Interviewer: The target is a DUF1127 domain-containing protein from Aliiroseovarius sediminilitoris: MTARSQGARSDRGFATITAYLMSKSLYELHLVTVRIGSKALAKAHIALKALQMTRMLSTLSKLSDHQLAQIGITRSDIPSYAEKLMKDD

The starting antibody Fv, numbered sequentially along each chain, is: VH: QVQLRESGPGLVKPSQTLSLTCTVSGDSISSSLSAINWIRQRPGRGLEWIGYINVFGRSNYNPSLRSRIAISLETAKNQLSLRLSSVSAADTAIYYCARQDFELVDLEVNNYIGFWGQGTLVTVSS VL: DIQMTQSPSSLSASVGDRVTITCRASHNIDNNLNWYQQKPGKAPKLLIYAASNLQSGVPSRFSGSGSRTDFTLTISSLQPEDFAAYYCQQSYSVILTFGQGTRLEIK

The predicted pose of the binder on its target:
Amino acid sequence: MTARSQGARSDRGFATITAYLMSKSLYELHLVTVRIGSKALAKAHIALKALQMTRMLSTLSKLSDHQLAQIGITRSDIPSYAEKLMKDD
Amino acid sequence: QVQLRESGPGLVKPSQTLSLTCTVSGDSISSSLSAINWIRQRPGRGLEWIGYINVFGRSNYNPSLRSRIAISLETAKNQLSLRLSSVSAADTAIYYCARQDFELVDLEVNNYIGFWGQGTLVTVSS
Amino acid sequence: DIQMTQSPSSLSASVGDRVTITCRASHNIDNNLNWYQQKPGKAPKLLIYAASNLQSGVPSRFSGSGSRTDFTLTISSLQPEDFAAYYCQQSYSVILTFGQGTRLEIK
Repeated sequence: MTARSQGARSDRGFATITAYLMSKSLYELHLVTVRIGSKALAKAHIALKALQMTRMLSTLSKLSDHQLAQIGITRSDIPSYAEKLMKDD
Repeated sequence: QVQLRESGPGLVKPSQTLSLTCTVSGDSISSSLSAINWIRQRPGRGLEWIGYINVFGRSNYNPSLRSRIAISLETAKNQLSLRLSSVSAADTAIYYCARQDFELVDLEVNNYIGFWGQGTLVTVSS
Repeated sequence: DIQMTQSPSSLSASVGDRVTITCRASHNIDNNLNWYQQKPGKAPKLLIYAASNLQSGVPSRFSGSGSRTDFTLTISSLQPEDFAAYYCQQSYSVILTFGQGTRLEIK
């Protein structure tokens, strides 16, 4: 597991607007489906970021003082370091 | 795309203070998790680590030079400086600034110096 | 201080030769060992980190091995552009140290 998170690839929803040849109601159902999907993806994205932060903090907390020194921080720096790692994602 | 460039006087008189600036482009020092190092190479000699500093204010110095070294960050200018006091001919060298990056994989820490400046020659001569 | 000793100090070899350079640490450094190449008049360039990981853009003829105190850099088939100095560097300690270097010359 790298210090840099590399897992977020396909969290972009596939929003495809398909031209309706025959029915407006299929188009309107597609729009509702896209909206619901987008809100669900936004909630999932927030929850995933919170889990990633929690796991990052847990991982950094398991490092020895020597290992923290090797990456140039002290134990008190862990929260700030984790925040910077998450922003670099 | 990260680039580092050393600048400063090429000639310094004995007993004076050598002052160098490292300018970083392509990344912000204030938001970086990297450390910037100073490394020198005396004529015909190998590489000698001088020290580093990071955005958290953490620094370490070569013990043989520690009493003469000051490294500081100027994050607003995306720069850092090296001051080496009481220089002599033995301090004549090419001085590099270089970015150290860190990796954490499966609770294993690795670090390495992946980006180097071109270096600047400083001659100490009376 | 962790002392790093490279061997040999200089080496002459022909294009196509297999070249081996060794690095010994005075203390156990796990796999925290990096290799750098420096061509004349140029800044050093990272080749290998963590003893055996090839840096992006480095030709696959370069490889590294070893752990704890004994490490090796190998060039499987020497090319003319490999004429350079090579340095090992430990990153186990917060006080970084380099080996004294190995000058590789073309015979």

Designer: Every structure and binding effect here is a computer prediction, not a measurement.

Interviewer: What happens with heavy-chain F56Y/E103W/V109H and light-chain Y92S?

Designer: The variant is far less likely to bind, by the model, and has no reliable pose. In the start, heavy-chain Phe56 rests against target Ile73, Ser80, Tyr81 and Lys84, Glu103 pairs with target Arg4, and Val109 covers target Leu63, Gln67, Gln70 and Ile71. Light-chain Tyr92 leans on target His66. With all these altered, blame cannot be assigned.

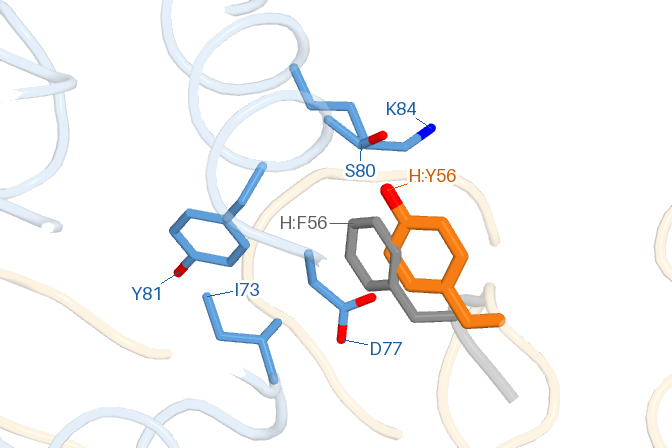
Heavy-chain F56Y on the earlier pose near target Ile73, Tyr81 and Lys84, with the old side chain gray, the new orange and target residues blue. In every panel, a dashed line is a polar contact in that particular model; only those that persist from model to model count as bonds in the text.

Interviewer: And heavy-chain D106S alone?

Designer: Predicted binding is about as likely as before. Neither side chain at this CDR-H3 position touches the target steadily, though the pose shifts and heavy-chain Arg58 leaves target Gly72. The start remains the working design.

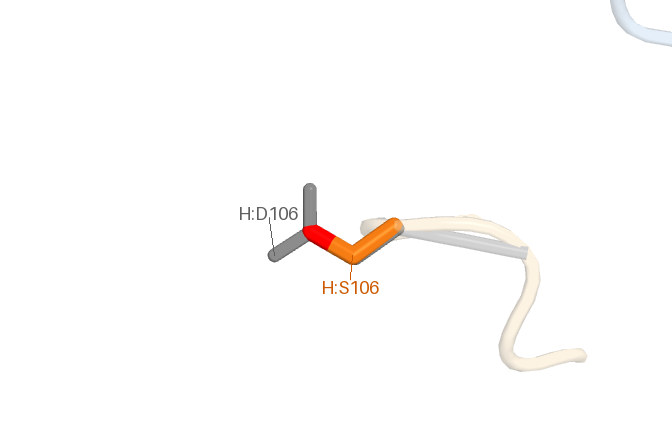
Heavy-chain D106S on the new pose, with no target residue close enough to draw.

Interviewer: What about heavy-chain S31P/N54M/F56L/R58Y?

Designer: The model finds binding far less likely and settles on no pose. In CDR-H2, Asn54 originally hydrogen-bonds to the backbone of target Gly72, while Arg58 bonds to target Thr74 and forms a salt bridge with Asp77. Methionine lacks the amide and tyrosine the charge, which may matter, but the replacements are not separated.

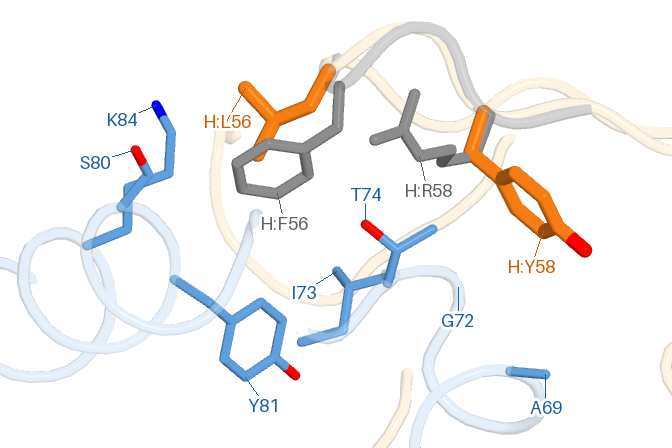
Heavy-chain F56L/R58Y on the earlier pose near target Gly72, Thr74 and Tyr81.

Interviewer: How does heavy-chain L104Q/V109I with light-chain V94H fare?

Designer: It is less likely to bind, by the model, with no dependable pose. Heavy-chain Leu104 and Val109 share target Leu63, and light-chain Val94 meets target Ala69. Added polarity or bulk could disturb these nonpolar contacts.

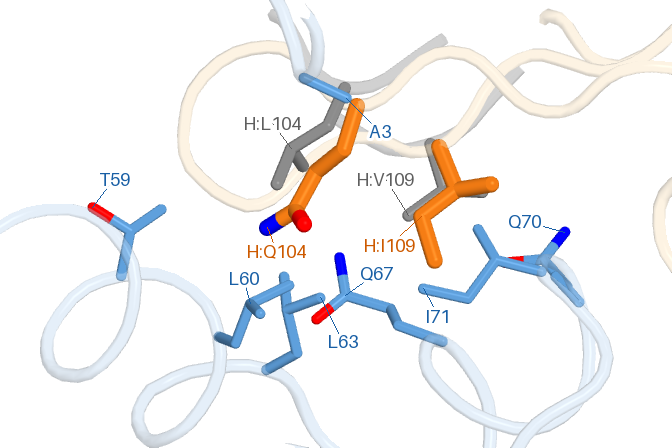
Heavy-chain L104Q/V109I on the earlier pose near target Leu60, Leu63 and Ile71.

Interviewer: What does light-chain S91H do?

Designer: The predicted chance of binding hardly moves, so it is not kept. This CDR-L3 residue bonds to target Gln70 through its backbone, which histidine preserves. Heavy-chain Asn111 gains a bond to that glutamine's backbone, while heavy-chain Arg58 and Val109 lose touch with target Gly72 and Leu63, respectively.

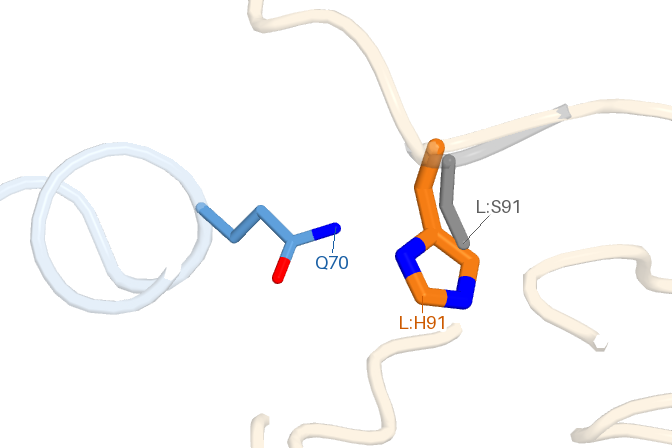
Light-chain S91H on the new pose beside target Gln70.

Interviewer: And heavy-chain V109H by itself?

Designer: Binding becomes less likely, by the model, and the pose is uncertain. Valine fits against target Leu63 and Ile71 and the neighboring glutamines, where a larger, polar ring probably sits poorly. This could explain part of the first trial's result.

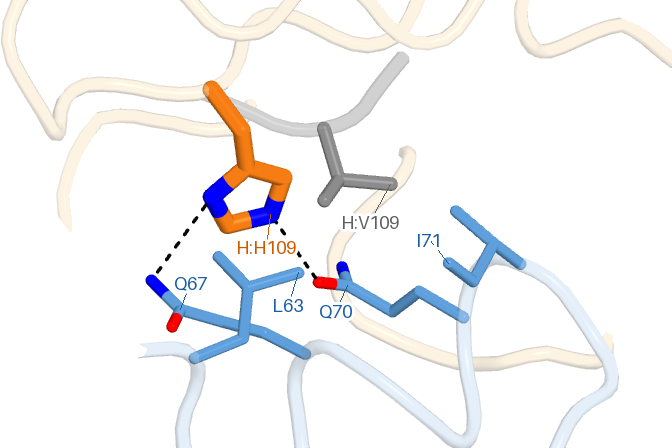
Heavy-chain V109H near target Leu63, Gln67, Gln70 and Ile71.

Interviewer: What comes of heavy-chain L33E/F102Y/N111H?

Designer: A variant far less likely to bind, by the model, with no trustworthy pose. Leu33 originally lies against target Tyr81, Lys84 and Leu85, and Phe102 against target Gln70 and Ile71, while Asn111 only grazes the target. Burying a charge or hydroxyl there may be costly, though neither is tested alone.

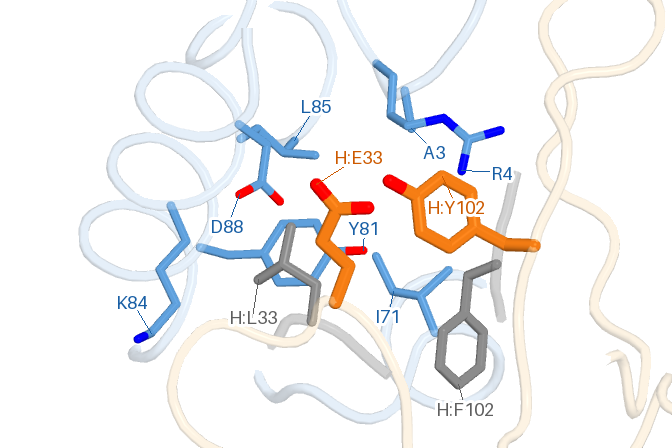
Heavy-chain L33E/F102Y on the earlier pose near target Ile71, Tyr81 and Leu85.

Interviewer: How about heavy-chain S30Y/R58V/D106G?

Designer: The model rates it less likely to bind and cannot place it confidently. Ser30 bonds to target Lys84 through its backbone, and Asp106 has no steady partner. My suspicion falls on losing Arg58's salt bridge to target Asp77, but the other replacements could alter loop shape.

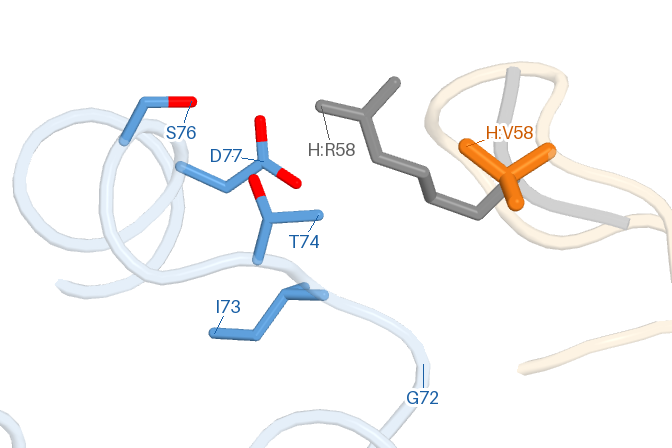
Heavy-chain R58V on the earlier pose near target Gly72, Thr74 and Asp77.

Interviewer: What follows from heavy-chain S31H/S32A/L104I?

Designer: This one is more likely to bind, by the model, and becomes the working design. Ser32 had no steady contact, but Ala32 nestles against target Tyr81, Lys84 and Leu85, its backbone bonding to Tyr81 and Asp88. As the pose shifts, heavy-chain Leu33 gives up target Tyr81 and Lys84, and Arg58 leaves target Gly72. His31 remains peripheral and Ile104 keeps target Leu63. Better seating of CDR-H1 is plausible, though no replacement earns sole credit.

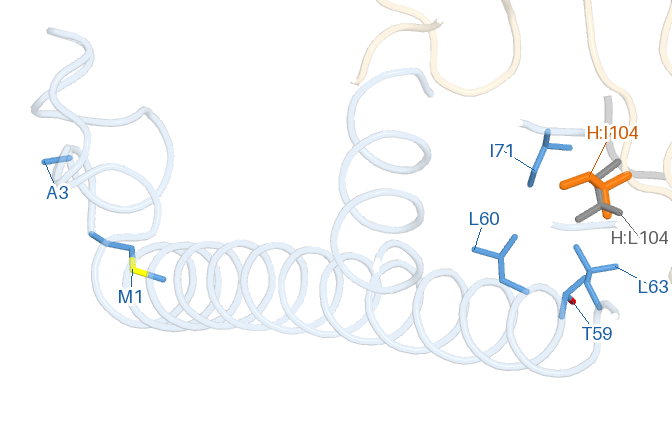
Heavy-chain L104I near target Leu60, Leu63 and Ile71.

Interviewer: From there, what about heavy-chain H31N/A32N with light-chain V94L?

Designer: Predicted binding becomes less likely. Heavy-chain Asn32 keeps none of alanine's contacts, Asn31 merely brushes target Asp88, and light-chain Leu94 still meets target Ala69. Heavy-chain Leu33 and Arg58 recover some contacts, while Phe102 loses target Gln70. Like serine, asparagine may be too polar for position 32.

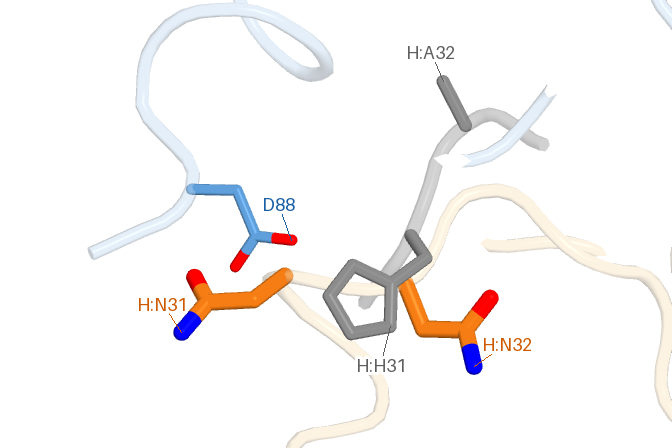
Heavy-chain H31N/A32N on the new pose near target Asp88.

Interviewer: And heavy-chain V55G?

Designer: By the model, binding is more likely, and the working design takes the glycine. Both residues only skim target Lys84, but heavy-chain Asn54 gains a bond to the backbone of target Ile71, and Phe56 now reaches target Asp77. Glycine's backbone freedom may let CDR-H2 settle closer.

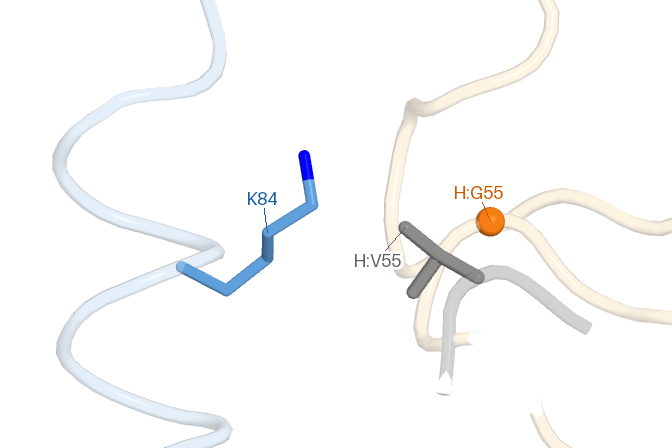
Heavy-chain V55G beside target Lys84.

Interviewer: How does heavy-chain Y52R/L107F with light-chain Y92F/V94D compare?

Designer: It is about as likely to bind, by the model, and is set aside. In a shifted pose, heavy-chain Arg52 bonds to the backbones of target Ala69 and Gln70, which tyrosine only grazed. Heavy-chain Phe107 keeps leucine's contacts with target Lys62 and Gln67. Light-chain Phe92 retains target His66 but loses the bond to Gln70, and Asp94 still touches target Ala69. Gains and losses may cancel.

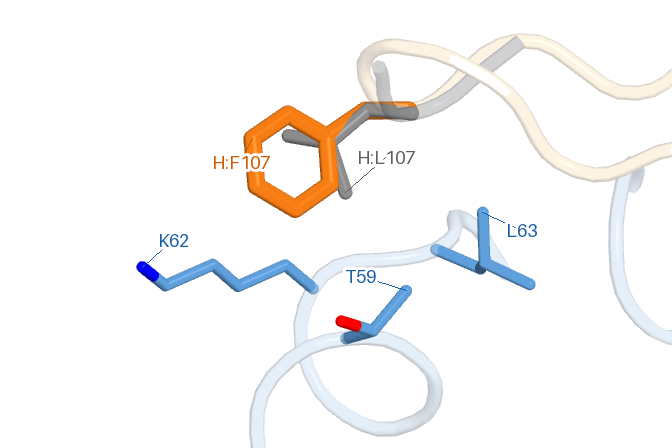
Heavy-chain L107F near target Thr59, Lys62 and Leu63.

Interviewer: What about heavy-chain H31R/Y52L/G55N with light-chain Y92G?

Designer: The model makes this less likely to bind. Light-chain Gly92 keeps its backbone bond to target His66 but loses the ring's packing and the bond to Gln70. Heavy-chain Arg31 reaches target Asp88, Leu52 has no steady contact, and Asn55 stays marginal. The pose moves: heavy-chain Leu33 gains contacts, but Ala32 and Asn54 lose their bonds to target Tyr81 and Ile71, respectively. Any of these losses could contribute.

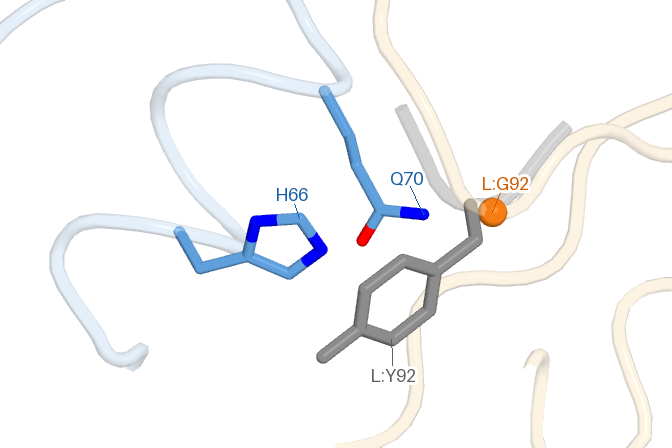
Light-chain Y92G near target His66 and Gln70.

Interviewer: And heavy-chain S30D/F56L/N111S?

Designer: The predicted likelihood of binding is essentially unchanged, and the working design stays. Asp30 adds a salt bridge to target Lys84. Leu56 keeps target Tyr81 and Lys84 but no longer reaches Ile73, Asp77 or Ser80. Ser111 has no steady contact, and Asn54 loses target Ile71. The new charge pair may offset the reduced packing.

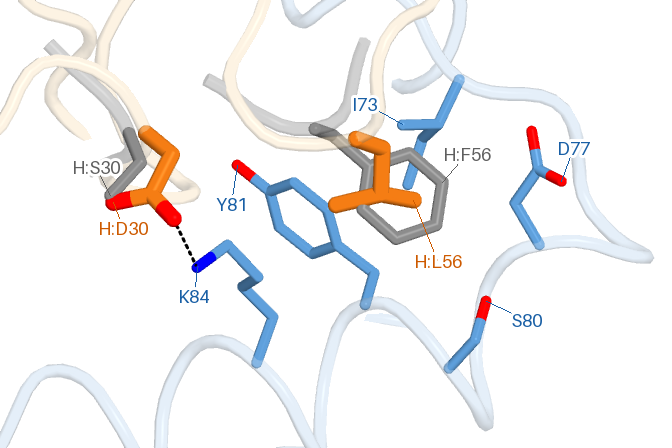
Heavy-chain S30D/F56L near target Ile73, Tyr81 and Lys84.

Interviewer: What happens with heavy-chain E108I/N110T and light-chain Q55I/I95P?

Designer: The result is more likely to bind, by the model, and all are carried forward. Heavy-chain position 108 brushes target Gln67 before and after, and the others have no steady contact. The pose shifts and light-chain Val94 leaves target Ala69. The contacts do not explain the gain.

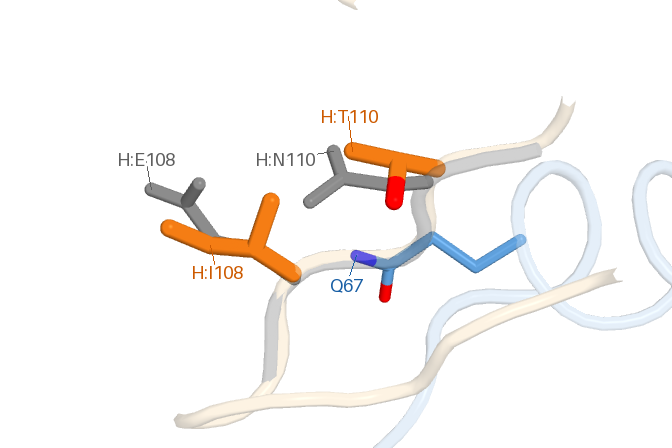
Heavy-chain E108I/N110T near target Gln67.

Interviewer: Which design is best overall?

Designer: That one, with a confident predicted interface. By the model, it is far more likely to bind than the start. It carries heavy-chain S31H/S32A/V55G/L104I/E108I/N110T and light-chain Q55I/I95P: VH: QVQLRESGPGLVKPSQTLSLTCTVSGDSISHALSAINWIRQRPGRGLEWIGYINGFGRSNYNPSLRSRIAISLETAKNQLSLRLSSVSAADTAIYYCARQDFEIVDLIVTNYIGFWGQGTLVTVSS VL: DIQMTQSPSSLSASVGDRVTITCRASHNIDNNLNWYQQKPGKAPKLLIYAASNLISGVPSRFSGSGSRTDFTLTISSLQPEDFAAYYCQQSYSVPLTFGQGTRLEIK

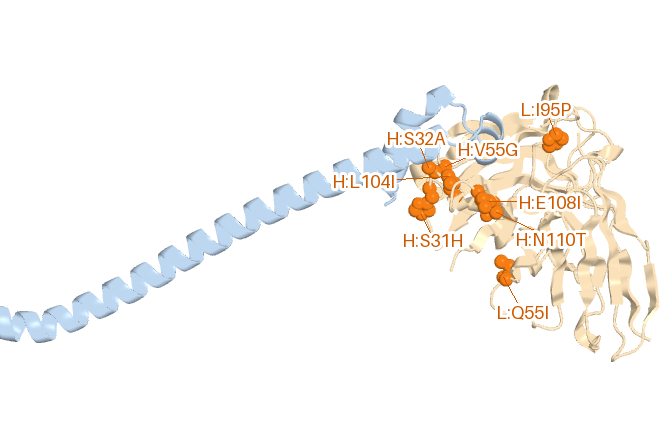
The final complex, with the target pale blue, the binder pale orange and side chains differing from the start as orange spheres.

Interviewer: What does this target want from a binder?

Designer: The predictions favor nonpolar cover over two helical patches. Target Tyr81, Lys84 and Leu85 take a small heavy-chain Ala32, with Leu33 and Phe56 alongside. Target Leu63 and Ile71 take heavy-chain Phe102, an aliphatic residue at 104 and compact Val109.

Between the patches, they favor heavy-chain Asn54 bonding to the target's loop backbone, flexible Gly55 beside it, and Arg58 pairing with target Asp77. Light-chain Asn32 and the backbones at 91 and 92 hold target Gln70, with an aromatic ring at 92 against target His66.

They disfavor histidine at heavy-chain 109. Less certainly, since those replacements come in groups, they argue against polar side chains at heavy-chain 32, 33 and 104, losing Arg58, or stripping the ring from light-chain 92.